# A Nanobody on Bacterial CutA, Read Mutation by Mutation

The target is the divalent-cation tolerance protein CutA from a Marinimicrobia bacterium, possibly a single domain of it. The binder is a nanobody. Everything below, structures and binding alike, is computed; nothing has been measured in an assay.

Target, CutA: MTIVSYILLQSTTDSLSIAKNLSKKLVDKKLSPCVHIIHSPNTYYKWEGETISTKEYIILIKTNNLNKEKIISLLNKEHNYNNPEILSRSFTIESKDYIKWFDKELNE

Starting nanobody: QVQLVESGGGLVQAGGSLRLSCAASGSTISRYRVGWYRQAPGKQRELVAAIKSNGTTNYADSVKGRFTLSRDNAKNTVYLQMNSLKPEDTAVYYCNVSQRFSYWGQGTQVTVSS

Predicted complex (target, then binder):
């Protein structure tokens, strides 16, 4: 017996076109009912000993534990980064009507 | 700064073959993920094939068994061998070299006539 929990997956890319393609696939494949793309105009990290700033897009993927591994696989396969950021955290849905919609739009 | 120059595109009949090349300059690509994306008119850019610095390869389902990605680190060049080409493969093909940011080529047109 598997307990269903809701998870938010987060990844980043420097390409809006790739972010859009991934988001569309995730919704079309019923892996996520809703994906947000958030512009990050200044993302700081070390590269070759220097702190640099690059433009990125944050992809926030709402889903559940049953679809988590399929999403991670898709990201690893199609992401344009060598070692992409893929983070997860749990969340609670506070509206019963939203839960009904959310579950309806996901694969079992 | 890495510069990427694609070549090898063109017009080919369905069932034919093309070999795309992407020559990199400005830095060695051995520590980068390298690969090819394509974009058809009215569509978003999609993965064709890639190889990560750790050797992991990924191919789009639509090209598996027909396309082969290879990397020549000594020549700082990435290749895409495209066999059994279909009209659906018609697109601009972009070389991509990336770590946590990407370098993109200008693109090379591949047109497959029926």
């Amino acid at each position: 017996m598997t307990i269903v929990s809701y998870i938010l997956l987060q990844s980043t890319t420097d390409s809006l076109s790739i972010a859009k393609n991934l988001s569309k696939k995730l919704v079309d494949k019923k892996l996520s009912p809703c994906v947000h793309i958030i512009h990050s105009p200044n993302t700081y990290y070390k590269w070759e000993g220097e702190t640099i700033s690059t433009k990125e897009y944050i992809i926030l993927i709402k889903t559940n534990n049953l679809n988590k591994e399929k999403i991670i696989s898709l990201l690893n396969k199609e992401h344009n980064y060598n070692n992409p950021e893929i983070l997860s955290r749990s969340f609670t849905i506070e509206s019963k009507d939203y839960i009904k919609w959310f579950d309806k739009e996901l694969n079992e | 700064q890495v510069q990427l120059v694609e070549s090898g595109g063109g017009l080919v009949q369905a069932g034919g073959s093309l070999r795309l090349s992407c020559a990199a300059s400005g830095s060695t690509i051995s520590r980068y993920r390298v690969g090819w994306y394509r974009q058809a008119p009215g569509k978003q850019r999609e993965l064709v094939a890639a190889i990560k610095s750790n050797g992991t390869t990924n191919y789009a389902d639509s090209v598996k068994g027909r396309f082969t990605l290879s990397r020549d680190n000594a020549k700082n060049t990435v290749y895409l061998q495209m066999n059994s080409l279909k009209p659906e493969d018609t697109a601009v093909y972009y070389c991509n070299v990336s770590q946590r940011f990407s370098y993109w080529g200008q693109g090379t047109q591949v047109t497959v006539s029926s």

Residues are numbered sequentially along each chain. In the starting model, the nanobody sits against a target loop running from H79 to N82, flanked by a helix end (N76, K77, E78) and a strand surface carrying Y45, W47, I52 and E56. From CDR1, the nanobody's Y32 packs on W47, and its R33 hydrogen-bonds to the backbone of H79 and N80. From CDR2, S53 reaches N82 and N58 lies on K77. CDR3 covers the strands: Q99 pairs backbone to backbone with N82, R100 forms salt bridges with E56 and E85, and F101 packs on Y45, W47 and I52. The framework joins in, with Q44 and R45 at S17 and D61 in a salt bridge with K77.

Each design is built on the parent sequence, meaning the best predicted so far. Mutations are carried forward only when predicted binding improves.

## N58E

N58 is a CDR2 residue of the nanobody, and in the parent sequence it packs on the target's K77. The mutation puts a negative charge next to that lysine.

What N58E produces, where the target is concerned, is weaker predicted binding. The model gives no trustworthy placement for E58, so its new contacts can't be described. Opposite charges should attract here, and the contacts don't explain why the prediction goes the other way.

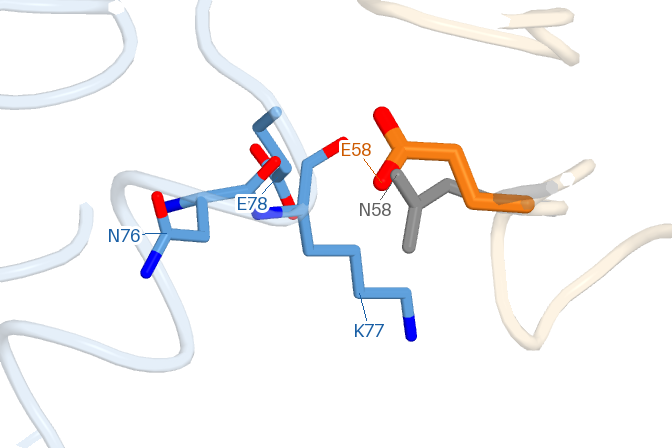
N58E laid onto the starting pose, with the old side chain in gray, the new one in orange and the target's N76, K77 and E78 in blue. Here and below, any dashes link polar atoms that lie close in one sampled model; the text follows the consensus of the predictions, so the two can differ.

## N58E with R100P

Here N58E is paired with a CDR3 mutation. The nanobody's R100 packs on Y45, forms salt bridges with E56 and E85, and hydrogen-bonds to Y81 through its backbone.

Predicted binding of the nanobody after N58E and R100P is worse than that of the parent sequence. Neither new residue is placed reliably. Proline has no charge to offer the two target glutamates, which probably hurts, but the pair can't show how much of the loss belongs to each mutation.

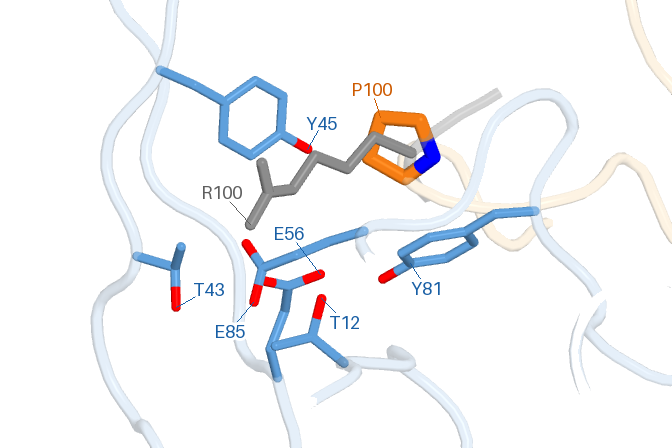
R100P laid onto the starting pose, near the target's Y45, E56, Y81 and E85.

## Q99M with R100S

Both mutations fall in CDR3. Q99 packs on the target's W47 and N82 and pairs with N82 backbone to backbone; its neighbor R100 holds the salt bridges to E56 and E85.

There is reason to expect that Q99M and R100S together make binding to the target weaker, according to the model. The positions of M99 and S100 are too uncertain to read contacts from. Serine is short and uncharged, so the likely cost is again the lost attraction to E56 and E85, though Q99M may contribute.

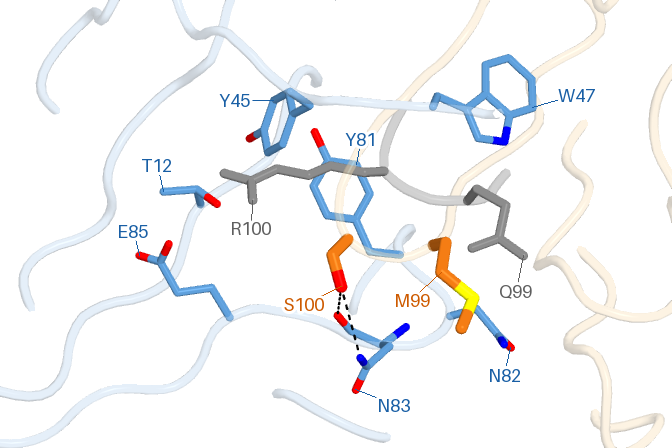
Q99M and R100S beside the target's Y45, W47, Y81, N82 and E85.

## R33H with S53L

This design changes CDR1 and CDR2 together. R33 hydrogen-bonds to the backbone of the target's H79 and N80 and packs on N80, Y81 and N82. S53 hydrogen-bonds to N82 through both its backbone and its side chain.

What R33H and S53L produce, where the target is concerned, is weaker predicted binding. Neither replacement settles into a dependable position. Histidine is shorter than arginine and mostly uncharged, so it may not replace R33's reach into the loop; the share owed to S53L stays open.

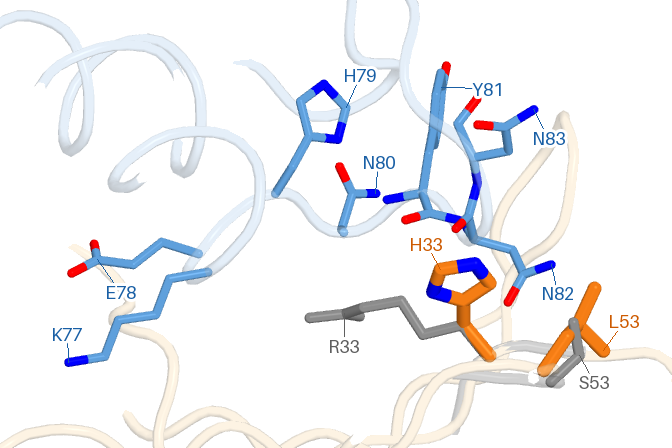
R33H and S53L laid onto the starting pose, around the target's H79, N80, Y81 and N82.

## R33E with R100M

Both nanobody arginines change at once: R33, which lies along the H79 to N82 loop, and R100, which faces E56 and E85.

Predicted binding of the nanobody after R33E and R100M is worse than that of the parent sequence. The model is unsure where either side chain goes. One positive charge is reversed and another removed, on a surface with several acidic residues, which is a plausible reason for the loss. The two effects can't be separated.

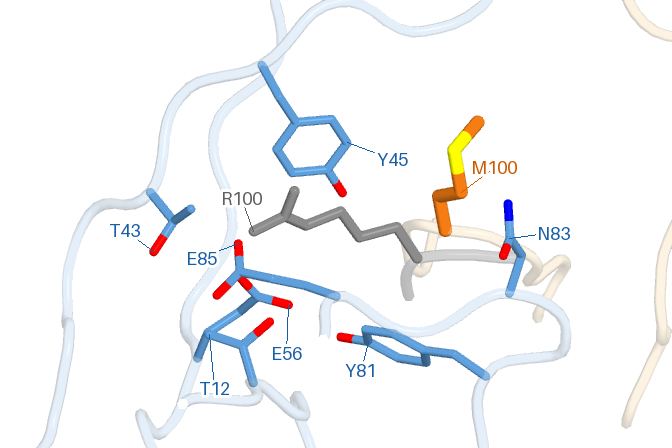
R100M near the target's Y45, E56, Y81 and E85.

## Q99F with F101P

An aromatic ring arrives at one CDR3 position and leaves another. Q99 packs on the target's W47 and N82 and shares a backbone pairing with N82. F101 packs on Y45, W47 and I52.

There is reason to expect that Q99F and F101P together make binding to the target much stronger, as the model sees it. F99 keeps every contact Q99 had, and P101 still packs on Y45 and W47, giving up only I52. Elsewhere, the nanobody's L47 now packs on K77, while the backbone hydrogen bonds from R100 to Y81 and from S102 to D14 disappear. A likely reason is that an aromatic ring suits W47 better than glutamine's polar chain does, but the pair doesn't reveal which mutation matters more. Both are carried forward, so the parent sequence now has F99 and P101.

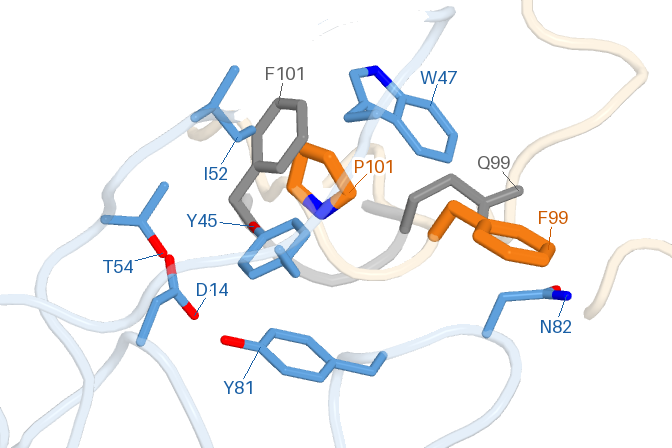
Q99F and F101P against the target's D14, Y45, W47, I52 and N82.

## S98V with Y103S

Two more CDR3 residues change. S98 hydrogen-bonds to the backbone of the target's N80 and packs on Y81, while Y103 makes only marginal contact with W47.

What S98V and Y103S produce, where the target is concerned, is much weaker predicted binding. No reliable placement emerges for V98 or S103. Valine's side chain can't form a hydrogen bond, so the link to N80 should go, and that may be part of the cost. Y103S remains a possible contributor.

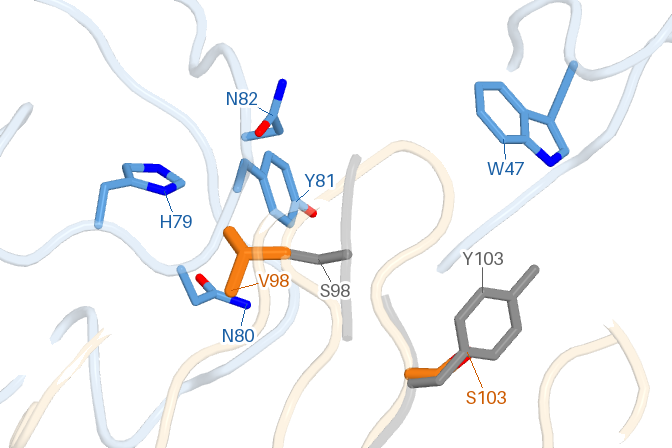
S98V and Y103S laid onto the parent pose, with the target's W47, N80, Y81 and N82.

## F99N with S102M

F99 packs on the target's W47 and N82 and pairs with N82 through the backbone. S102, also in CDR3, hydrogen-bonds to D14 and N80 and packs on D14 and Y81.

Predicted binding of the nanobody after F99N and S102M is far worse than that of the parent sequence. The new side chains aren't positioned with any certainty. Asparagine is small and polar where a ring had covered W47, and methionine can't hydrogen-bond as serine does. Either change could be responsible.

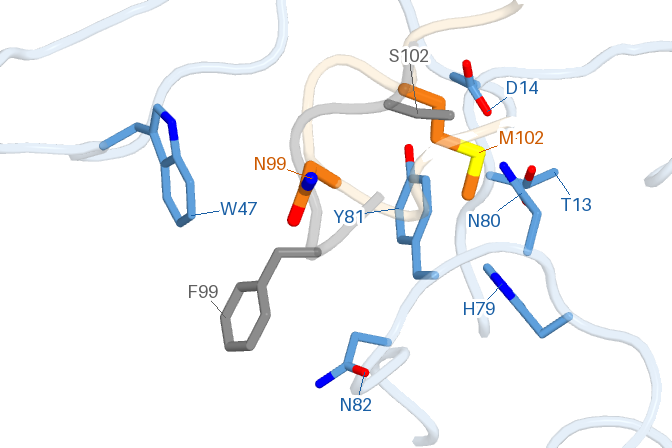
F99N and S102M laid onto the parent pose, near the target's D14, W47, N80 and N82.

## R33Y

This single mutation replaces the CDR1 arginine with an aromatic residue. In the parent sequence, R33 hydrogen-bonds to the backbone of the target's H79 and N80, packs on N80, Y81 and N82, and adds a backbone hydrogen bond to N82.

There is reason to expect that R33Y makes binding to the target much weaker, on the model's evidence. Y33 has no dependable position. Tyrosine brings size and a polar group but no positive charge, which suggests that the charge counts at this loop.

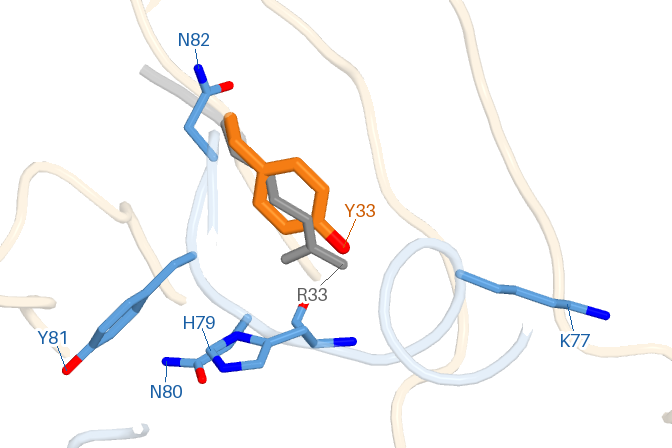
R33Y laid onto the parent pose, beside the target's H79, N80, Y81 and N82.

## P101R

P101 in CDR3 packs on the target's Y45 and W47. The mutation replaces a compact, nonpolar residue with a long, charged one.

What P101R produces, where the target is concerned, is much weaker predicted binding. R101 only grazes its surroundings, including Y45, W47 and I52. Backbone hydrogen bonds from R100 to Y81 and from S102 to D14 appear, but R100 loses its salt bridge with E85 and L47 comes away from K77. A charged side chain is probably a poor match for this largely nonpolar patch.

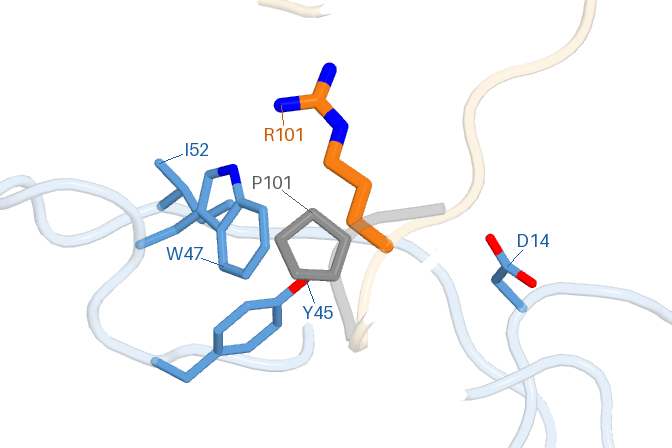
P101R over the target's D14, Y45, W47 and I52.

## F99L

This mutation tests F99 alone, swapping the ring for a smaller, nonaromatic side chain. F99 packs on the target's W47 and N82 and pairs with N82 through the backbone.

Predicted binding of the nanobody after F99L is far worse than that of the parent sequence. L99 still packs on W47 but loses both contacts with N82. Nearby, R100 gives up its salt bridge with E85, and S102 and W104 lose contacts with D14. Since leucine is also greasy, the ring's size and aromaticity are the likely difference.

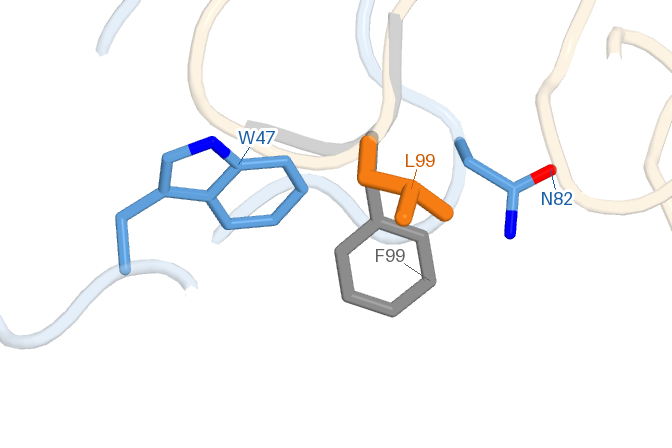
F99L with the target's W47 and N82.

## K52E with N58Q

Two CDR2 residues change. K52 hydrogen-bonds to the backbone of the target's N76, and N58 packs on K77.

There is reason to expect that K52E and N58Q together make binding to the target much weaker, by the model's reckoning. Q58 still packs on K77, but E52 finds no lasting partner. Y32 also leaves W47, and R33 loses its contacts with N80. Reversing the charge at position 52 is the more visible disruption, though the pair leaves N58Q's part unresolved.

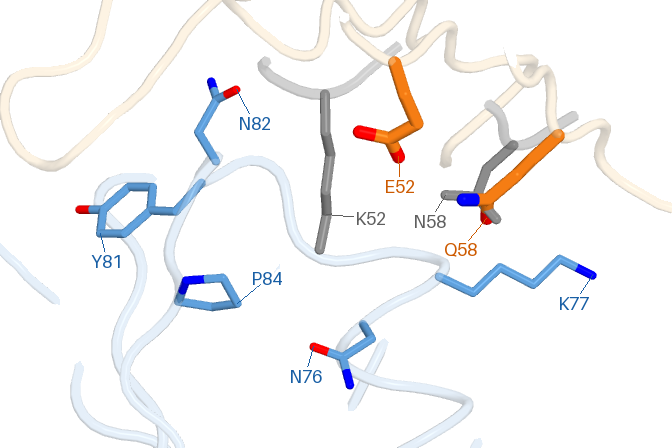
K52E and N58Q near the target's N76, K77 and N82.

## R33K

R33 again hydrogen-bonds to the backbone of the target's H79 and N80, packs on N80, Y81 and N82, and uses its own backbone to bond with N82. Lysine keeps the positive charge on a slimmer side chain.

What R33K produces, where the target is concerned, is tighter predicted binding. K33 keeps the hydrogen bond to the backbone of H79, the packing on Y81 and N82, and the backbone bond to N82, while its contacts with N80 go. Keeping a long, positive side chain likely explains why this replacement is tolerated; the contacts don't show why it improves on arginine. K33 is carried forward and joins F99 and P101 in the parent sequence.

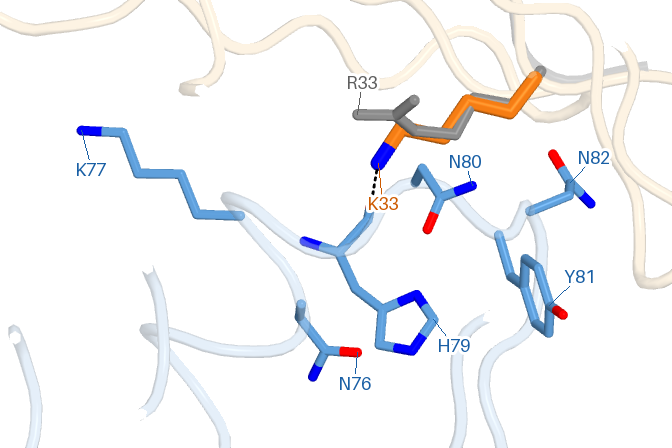
R33K along the target's H79, N80, Y81 and N82.

## R31I

R31, also in CDR1, forms a salt bridge with the target's E48 in the parent sequence. Isoleucine is nonpolar and uncharged.

Predicted binding of the nanobody after R31I is far worse than that of the parent sequence. I31 makes only glancing contact with W47 and N82. P101 gains packing on I52, but Y37 loses its hydrogen bond to the backbone of E78. The missing attraction to E48 is the simplest explanation.

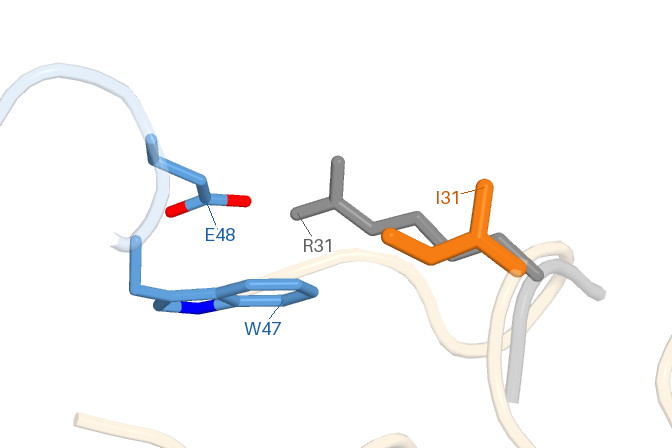
R31I beside the target's W47 and E48.

## R100G with S102T

In CDR3, R100 packs on the target's Y45 and Y81 and forms salt bridges with E56 and E85. S102 hydrogen-bonds to D14 and N80 and packs on D14 and Y81.

There is reason to expect that R100G and S102T together make binding to the target much weaker, if the model is right. It places neither new residue securely. Glycine has no side chain with which to meet the two glutamates, a probable source of loss. Threonine keeps serine's hydroxyl but is bulkier, and its effect can't be singled out.

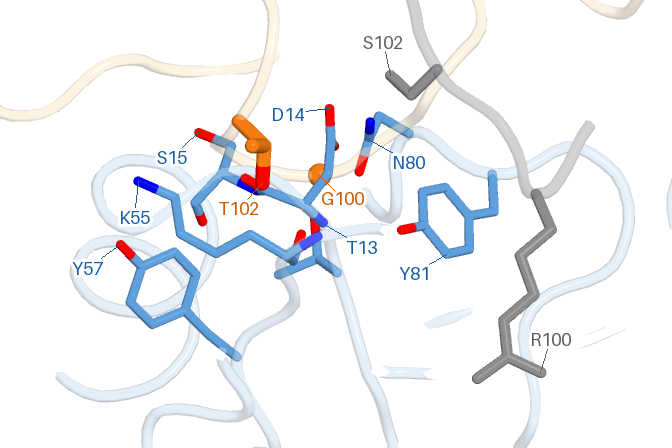
R100G and S102T laid onto the parent pose, around the target's D14, S15, N80 and Y81.

## Y59F

Y59, at the edge of CDR2, has only slight contact with the target's K77. The mutation removes the tyrosine's hydroxyl and keeps its ring.

What Y59F produces, where the target is concerned, is weaker predicted binding. F59 gains a backbone hydrogen bond to K77, while K33 loses its backbone bond to N82. That near-even trade doesn't clearly account for the result.

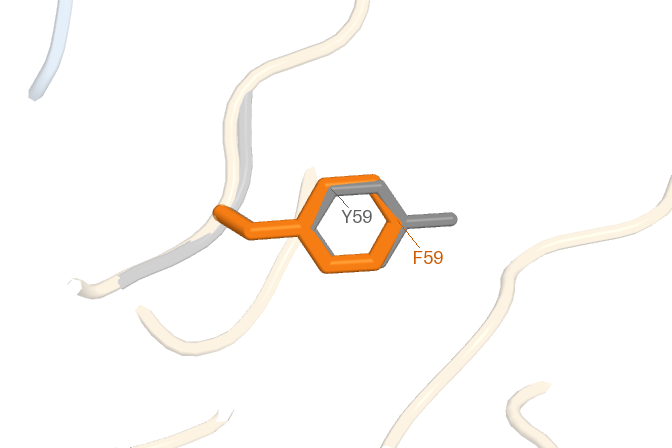
Y59F, at a spot where no target residue is close enough to be drawn.

## N58E on the Newer Parent

N58E returns, this time alone and alongside F99, P101 and K33. As before, N58 packs on the target's K77.

Predicted binding of the nanobody after N58E is far worse than that of the parent sequence. E58 again lacks a reliable position. The attraction expected between glutamate and lysine doesn't translate into better predicted binding in this setting either, and the contacts still offer no explanation.

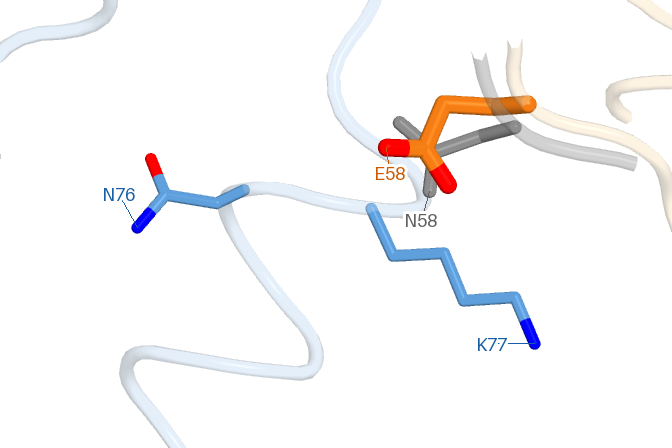
N58E with the target's N76 and K77.

## V34S with S53V

V34, in CDR1, has no lasting contact with the target. S53, in CDR2, hydrogen-bonds to N82 through both its backbone and its side chain.

There is reason to expect that V34S and S53V together make binding to the target stronger, again as a prediction. V53 keeps the backbone hydrogen bond to N82 and exchanges the side-chain bond for packing on the same residue. S34 still doesn't touch the target. K33 shifts, gaining packing on N80 but losing Y81 and its backbone bond to N82. Valine's nonpolar packing may help, but the pair can't say which mutation brings the gain. Both are carried forward.

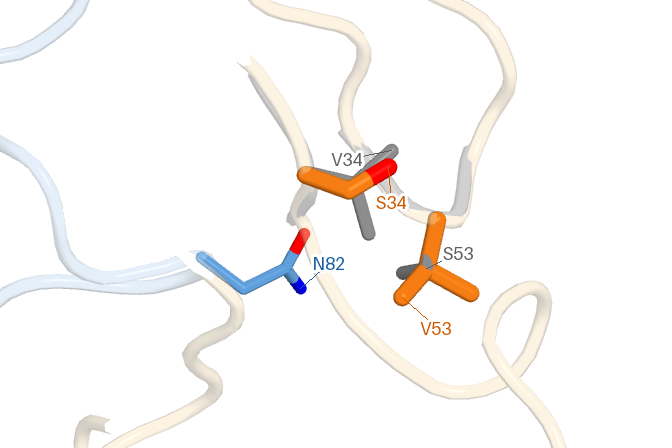
V34S and S53V, with the target's N82.

## The Final Design

The last parent sequence is the best overall, carrying Q99F, F101P, R33K, V34S and S53V. Its predicted binding is far better than the starting nanobody's, and its interface is modeled with confidence.

Final nanobody: QVQLVESGGGLVQAGGSLRLSCAASGSTISRYKSGWYRQAPGKQRELVAAIKVNGTTNYADSVKGRFTLSRDNAKNTVYLQMNSLKPEDTAVYYCNVSFRPSYWGQGTQVTVSS

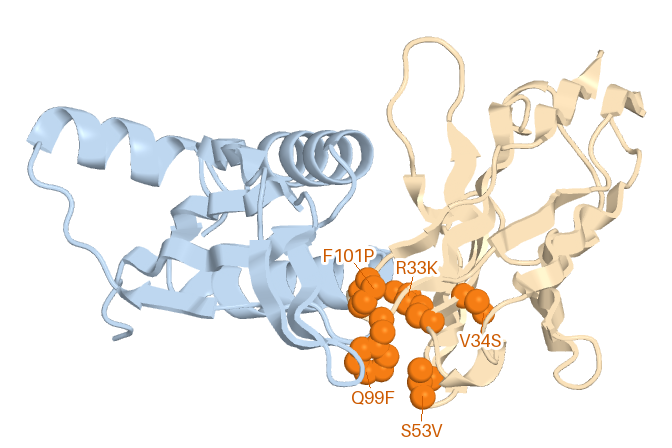
The whole final complex, with the target in pale blue, the nanobody in pale orange, and the side chains that differ from the start as orange spheres.

## What This Target Wants from a Binder

The predictions favor a nanobody that grips the target's H79 to N82 loop while covering the neighboring strands. At position 33, they favor a long, positive side chain: lysine does better than arginine, tyrosine does far worse, and histidine and glutamate appear only in losing pairs. Position 31 also favors arginine over isoleucine, plausibly because of the target's E48, although that salt bridge isn't among the final model's main contacts.

In CDR3, position 99 favors phenylalanine against W47 and N82. Leucine alone is much worse, and asparagine fails in a pair. Position 101 favors compact proline over arginine, but proline was never compared with the original phenylalanine on its own. R100 looks worth keeping opposite E56 and E85, since every design that replaces it is predicted to be weaker, though always with a second mutation present. S98 and S102 deserve similar, equally cautious protection for their hydrogen bonds to N80 and D14.

In CDR2, the predictions favor leaving N58 alone: glutamate is worse in both settings, despite K77 nearby. That is a useful warning that matching charges on paper isn't enough. Y59 is better kept too, and K52 probably so. Valine at position 53 is promising beside N82, but its benefit can't be separated from V34S. Above all, the predictions advise against removing positive charge near the target's glutamates or trading the ring at position 99 for something smaller.